# Editing a nanobody against a copper transport protein

Our target is a copper transport protein from Rhodobacterales: MKYLIATLATALSLSAAPAIAHGMLSGSEPTDGEVLTEAPEAVLLEFSEDLEPALSKVTVTDSTGAPVETAAPVTDEGANTLRLDLPEIAPGTYKVDWSVTSVDTHSTSGSYSFTLN

Our starting binder is this nanobody, numbered sequentially: DVQLVESGGGLVQPGGSLRLSCAASGRTISNYIMGWFRQAPGKAREFVVAISGSGRTEDAVSLEGRFTISRDNAKNTVYLQINSLRPEDTAVYYCASARGLRLDLERFRENIEYWGQGTLVTVSS

Predicted starting complex, target first:
């Protein structure tokens, strides 16, 4: 992943810096800003630390702000990853909001988007 | 412990088709990059095709689309469909698994954690 450096945050800004916060999103598929021509089967998130999946949430909303109905995210042997299975989704832009708790009990959150044509 | 077990290899005629399977245990394949490599006698192991956890695929351009990866997450199994077989496709075919989300072939190659034992495909000349 190209680095995403978070600097000191204000209310609506995300800081990117060499200083890595615990539980940082280190990768995703779809990636932030990605434009797809085929609907993905899932959203996959990778984090810099192992997670407590029962304390972690991932939500997807469409361009109208309506939630996409999903089950809870899961992790498997990749305790630093979350998989959120998606139903069939229509073309449009989607926002992914994530809130995770790492095994060291720190919680972090963020968001990104992708577009399905 | 993770195991990848390939099957379906054998002797085939040129122009034929073959489907290989890779059954995984100890790892849920839908959260990982899964891929196929092959090694012909006296050659380096080379990339064939891979599938990401979200279902996106990439294949080696030199193989002209004759190799298609698919998977069945309920069976925790990945497949390789090989069409229009040629004698140069004779090789041992290996299943591989790596962490990572984005299907970046250089990162995939560098981060493979598990290999299968391989299954031999022989295309008669």
């Amino acid at each position: 992943m190209k680095y995403l450096i978070a600097t000191l945050a204000t209310a609506l800004s995300l800081s990117a810096a060499p200083a890595i916060a615990h539980g940082m999103l280190s990768g995703s598929e779809p990636t932030d800003g990605e434009v797809l021509t085929e609907a993905p089967e899932a959203v996959l998130l990778e984090f810099s630390e192992d997670l407590e999946p029962a304390l972690s949430k991932v939500t997807v909303t469409d361009s109208t702000g309506a939630p996409v109905e999903t089950a809870a995210p899961v992790t498997d042997e990749g305790a630093n990853t979350l998989r959120l299975d998606l139903p069939e989704i229509a073309p449009g832009t989607y926002k992914v909001d994530w809130s995770v708790t790492s095994v060291d009990t720190h919680s972090t959150s963020g968001s990104y988007s992708f577009t399905l044509n | 412990d993770v195991q990848l077990v390939e099957s379906g290899g054998g002797l085939v005629q040129p122009g034929g088709s073959l489907r290989l399977s890779c059954a995984a245990s100890g790892r849920t394949i839908s959260n990982y990059i899964m891929g196929w490599f092959r090694q012909a006698p006296g050659k380096a192991r080379e990339f064939v095709v891979a599938i990401s956890g979200s279902g996106r695929t990439e294949d080696a351009v030199s193989l002209e689309g004759r190799f298609t990866i698919s998977r069945d997450n309920a069976k925790n199994t990945v497949y390789l469909q090989i069409n229009s077989l040629r004698p140069e496709d004779t090789a041992v075919y290996y299943c591989a698994s790596a962490r990572g989300l984005r299907l970046d072939l250089e990162r995939f190659r560098e981060n493979i954690e598990y290999w299968g034992q391989g299954t031999l495909v022989t295309v008669s000349s």

Every structure and binding outcome we discuss comes from prediction, and none from measurement.

## Sampling the three binding loops

We begin in the binder's CDR1 with R27→W. The starting design has no dependable placement on the target, so we cannot say what R27 touches. This mutant is predicted to bind more weakly. Its own placement is uncertain too, leaving no contacts to explain why. The starting design remains the parent sequence, the best so far on which we build.

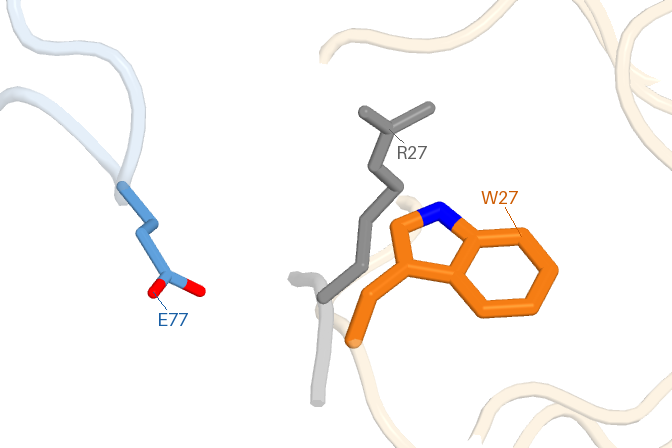
Binder edit R27→W near target E77, with the old side chain gray, the new one orange and target residues blue. Each close-up shows one of several predicted models, with close polar atoms joined by dashes; the discussion ignores those that don't recur across predictions.

In CDR2, R56→Q removes a positive charge whose partners are likewise unknown. Predicted binding is reduced. The charge may be useful, but with the mutant's pose unresolved, that is a guess. We keep R56.

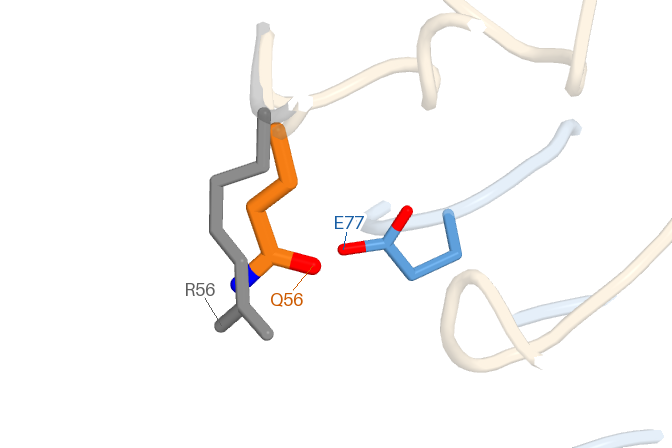
Binder edit R56→Q near target E77, with the old binder laid onto the new pose.

Over in CDR3, L101→N puts a polar amide in place of a hydrophobic side chain, again with no known partners. The edit is predicted to be deleterious. No reliable pose emerges to tell us whether the lost hydrophobic surface is responsible, and L101 stays.

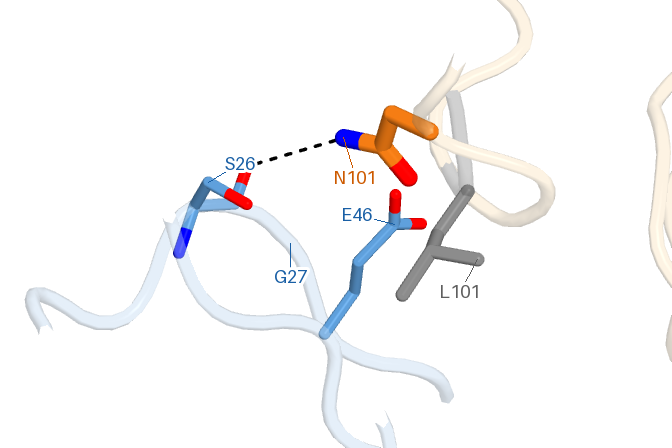
Binder edit L101→N near target S26, G27 and E46, with the old binder laid onto the new pose.

Back in CDR2, G53→W swaps the smallest residue, whose contacts we cannot yet assign, for the largest. The mutant is predicted to bind more weakly. Bulk or lost backbone freedom could be the cause, though the structure is too uncertain to say. We keep the glycine.

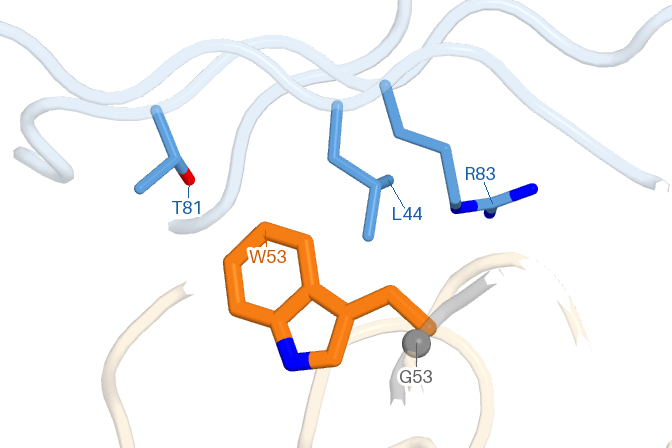
Binder edit G53→W near target L44, T81 and R83.

## The CDR1 and CDR3 surfaces

Now take S30→N in CDR1 together with R102→Q in CDR3. Neither old residue has contacts we can trust. Predicted binding is improved, and we have a pose to read. Binder N30 lies against target R83 and hydrogen-bonds to it through its own backbone, while binder Q102 rests on target T31. We cannot divide the credit between these edits, and both enter the parent sequence.

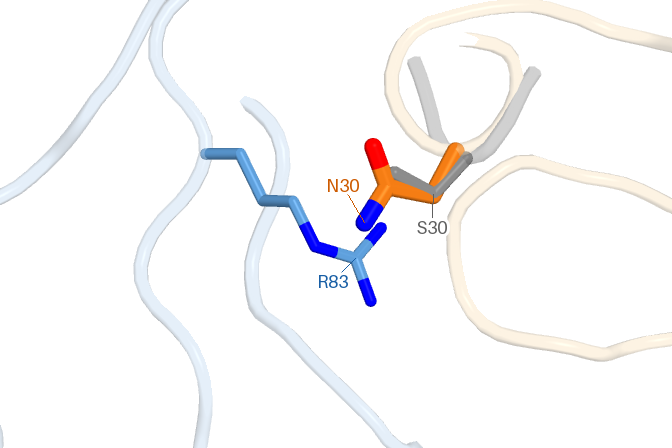
Binder edit S30→N beside target R83.

Next door, binder N31 also leans on target R83. What happens with N31→T? This mutant is predicted to bind far more tightly. Binder T31 hydrogen-bonds to target D76 through both backbone and side chain, and nestles against D76 and T81. Binder N30 trades its packing on target R83 for contact with V74 and hydrogen bonds to D76. Meanwhile, binder Y32 loses its hydrogen bond to D76, and binder R71 its salt bridge to target E41.

The likely gain is a cluster of donors around the D76 carboxylate, with threonine supplying both a hydroxyl and a methyl group for packing. We carry T31 forward.

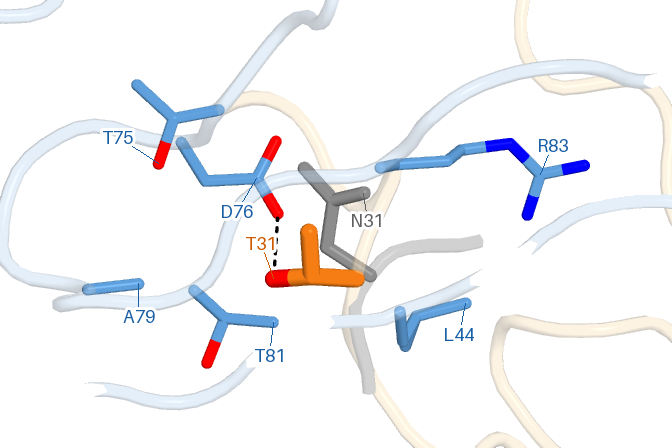
Binder edit N31→T among target L44, D76, T81 and R83.

## CDR2 and CDR3 along the target's strands

In CDR2, the backbone of G53 now hydrogen-bonds to target R83, and R56 forms salt bridges with target E29 and E34. We apply G53→L and R56→Y together. Predicted binding is sharply reduced, and the binder no longer has a credible pose. Crowding at position 53 and lost charge pairing at 56 are both plausible causes. Neither edit is kept.

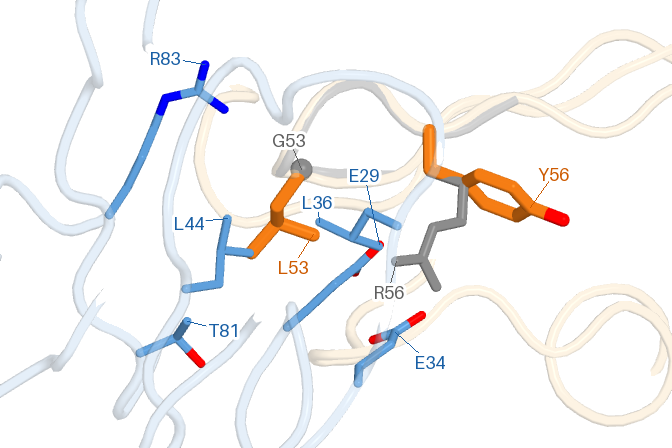
Binder edits G53→L and R56→Y near target E29, E34 and R83, with the mutant laid onto the earlier design's pose.

Consider L101→S, where the binder's leucine lies across target strand residues G27, S28, L44 and E46. The edit is predicted to be deleterious. Serine still touches S28, L44 and E46, and adds hydrogen bonds to E46 and the S28 backbone, but loses G27. Elsewhere, binder Q102 gains contact with target T31, while binder N30 leaves target V74. New hydrogen bonds must compete with water, so they probably fail to repay the loss of leucine's nonpolar coverage. L101 stays.

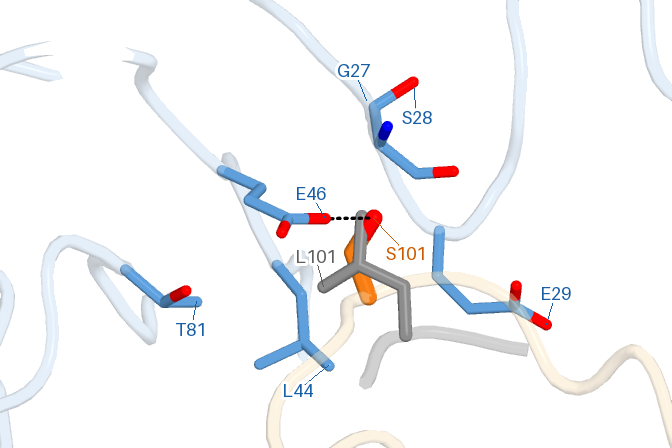
Binder edit L101→S against target G27, S28, L44 and E46.

## Around the target's D76 loop

Binder R27 only grazes target E77, and the edit here is R27→N. The mutant is predicted to bind more tightly. Asparagine settles against E77 and hydrogen-bonds to its backbone. You might expect arginine to suit a glutamate, but a short amide that meets the main chain seems more useful than a charge that scarcely engages. N27 joins the parent sequence.

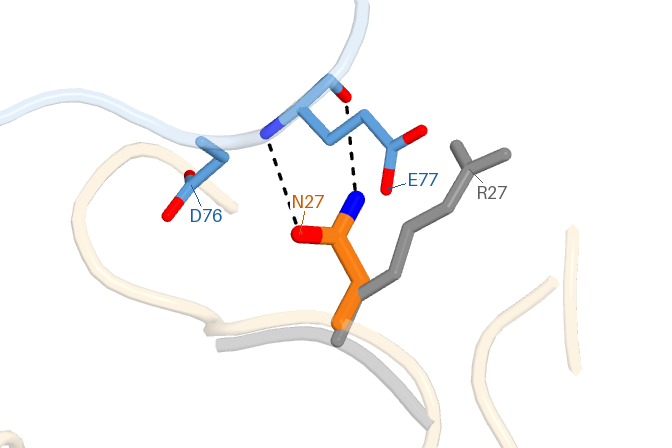
Binder edit R27→N beside target D76 and E77.

Now we pair N30→A with L101→Y. Binder N30 touches target V74 and hydrogen-bonds to T75, D76 and R83, while binder L101 covers target G27, S28, E29, L44 and E46. The pair is predicted to be strongly deleterious, and the pose becomes unreliable. Alanine cannot make side-chain hydrogen bonds, and tyrosine may fit poorly where leucine sits, but we cannot separate the effects. The parent sequence stands.

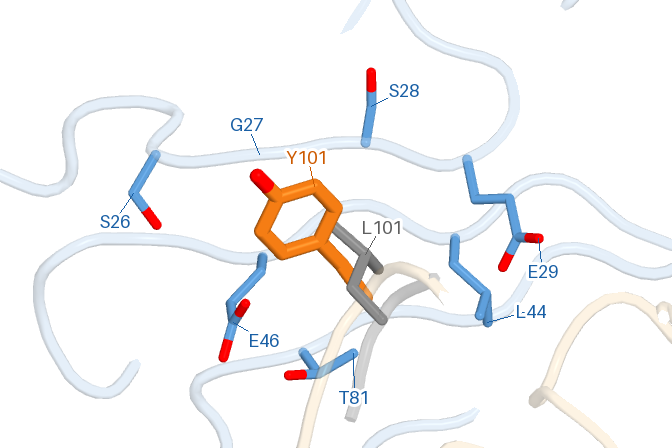
Binder edit L101→Y near target G27, S28, E29, L44 and E46.

Within CDR1, we combine N27→M and T31→S. Binder N27 holds the target's E77 backbone, and binder T31 engages target D76 and T81. Predicted binding is greatly reduced. Methionine merely brushes E77, while serine keeps the D76 hydrogen bonds but loses T81. Binder T28 also loses its bond to D76, and N30 its hold on target V74 and T75, although binder Q102 gains contact with target T31. The missing amide, the missing methyl or both may loosen the loop. We keep neither edit.

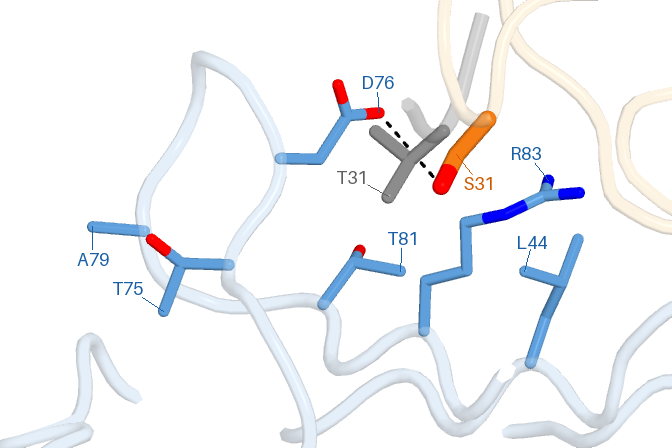
Binder edit T31→S among target T75, D76 and T81.

## The E29 patch and the E77 edge

Next come N27→H and S54→W. Binder N27 bonds to the target's E77 backbone. Binder S54 touches and hydrogen-bonds to target E29, and pairs backbone to backbone with target E41. This mutant is predicted to bind much more weakly, with no trustworthy pose. Tryptophan may overfill a small polar site, or histidine may stand in poorly for the amide. Both edits are dropped.

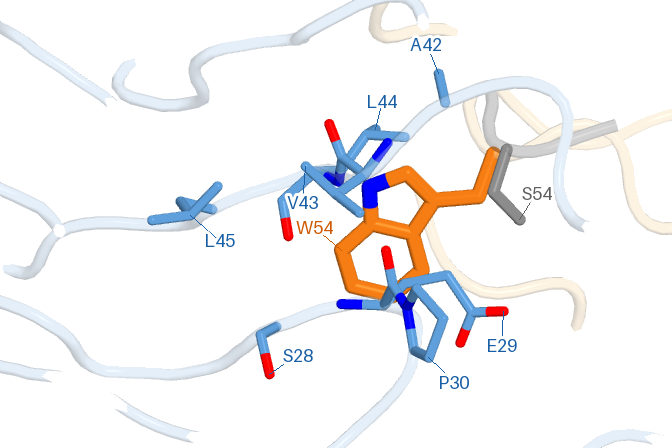
Binder edit S54→W near target E29, P30 and A42, with the mutant laid onto the earlier design's pose.

R56→G removes the binder side chain that rests on target E29 and bridges to E29 and E34. Here predicted binding is reduced by a wide margin. Glycine makes no lasting contact. Binder S54 picks up target A42, and binder T31 loses its packing against target D76. This edit stands alone, suggesting that a long, positive side chain matters at this acidic patch, which also fits the earlier glutamine result. R56 stays.

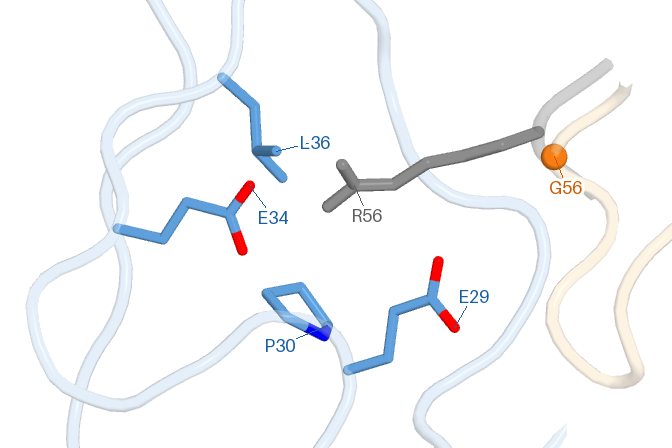
Binder edit R56→G beside target E29, P30, E34 and L36.

What about N27→R with R56→Y? This restores the original arginine where binder N27 meets target E77, and replaces the partner of target E29 and E34. The combination is predicted to be highly deleterious. R27 only skims target D76, and Y56 finds no stable partner. Binder N30 and S54 lose their bonds to the backbones of target T75 and E41, respectively. Given the single edits at these positions, both changes probably contribute, and we retain the parent sequence.

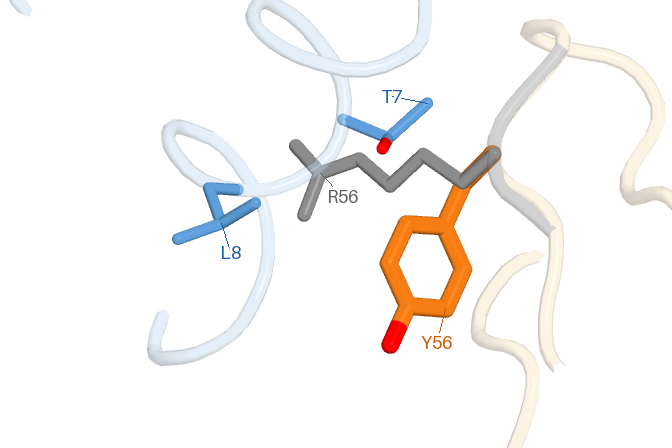
Binder edit R56→Y near target T7 and L8, with the old binder laid onto the new pose.

## Side chains near the target's L44 and T81

We return to binder T31, which hydrogen-bonds to target D76 and touches T81, and make T31→M. The mutant is predicted to bind far more weakly. Methionine reaches target L44 and keeps the packing and backbone bond, but the side-chain hydrogen bond is gone. Binder N27 loses its bond to target E77, and N30 its contacts with target V74 and T75. Extra reach apparently cannot replace a compact residue with a hydroxyl, so T31 stays.

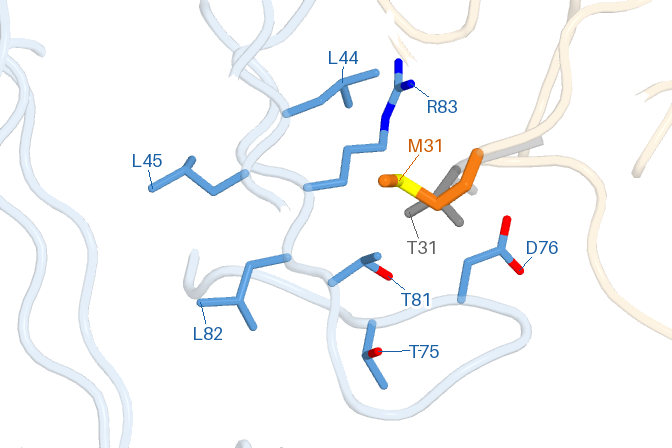
Binder edit T31→M among target L44, D76, T81 and R83.

Now take N27→L, at the binder's contact with target E77, together with L101→F, where leucine spans the target patch around S28 and L44. Predicted binding is greatly reduced, and we cannot place the binder with confidence. Leucine lacks the amide at position 27, and a rigid ring may be awkward at 101, but neither explanation is isolated. We adopt neither edit.

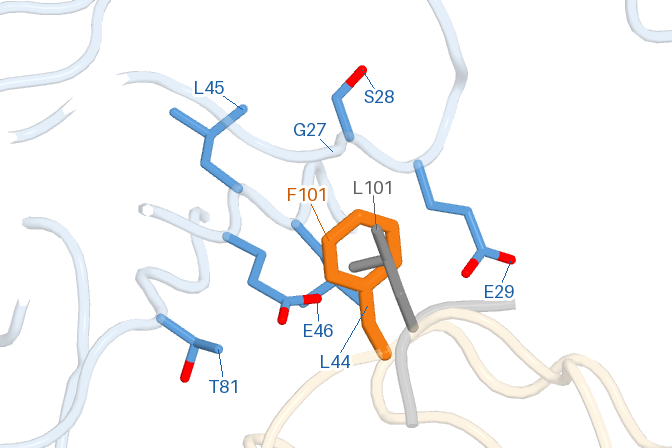
Binder edit L101→F near target G27, S28, E29, L44 and E46.

## The whole interface

The best design overall carries R27→N, S30→N, N31→T and R102→Q. It is predicted to bind far more tightly than the start, with moderate confidence in the modelled interface.

Here is its sequence: DVQLVESGGGLVQPGGSLRLSCAASGNTINTYIMGWFRQAPGKAREFVVAISGSGRTEDAVSLEGRFTISRDNAKNTVYLQINSLRPEDTAVYYCASARGLQLDLERFRENIEYWGQGTLVTVSS

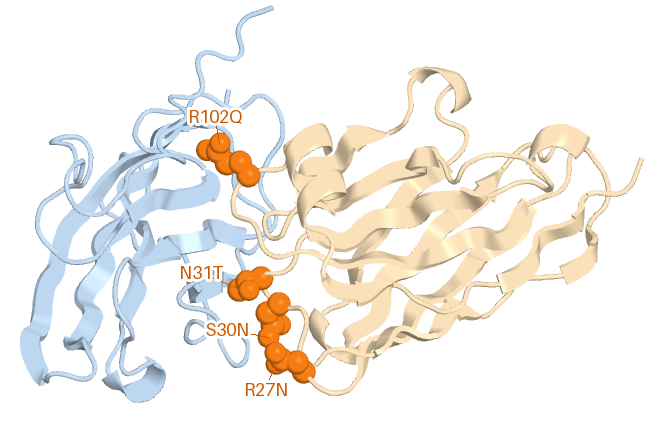
The final complex, with the target pale blue, the binder pale orange and side chains that differ from the start as orange spheres.

So what does this target want? The predictions favor compact polar side chains in CDR1, facing the target loop from V74 to E77. Binder N27 meets the E77 backbone, while T28, N30 and T31 hydrogen-bond to D76 and Y32 rests against it. Threonine at position 31 has the strongest support, since introducing it alone brings a large predicted gain.

In CDR2, they favor arginine at 56, opposite target E29 and E34. Small residues at 53 and 54 appear to suit backbone bonds to target R83 and E41, though that evidence is less direct. In CDR3, they favor leucine at 101 over the strand surface around target L44. Binder R99 bonds to the target's G78 backbone but is untested, and Q102 has no demonstrated role of its own.

The predictions argue against removing the charge at 56, making 101 small and polar, or putting methionine at 31. Aromatic replacements also fare poorly, though often alongside another edit. Above all, they favor keeping the hydrogen-bond network around the target's D76 intact.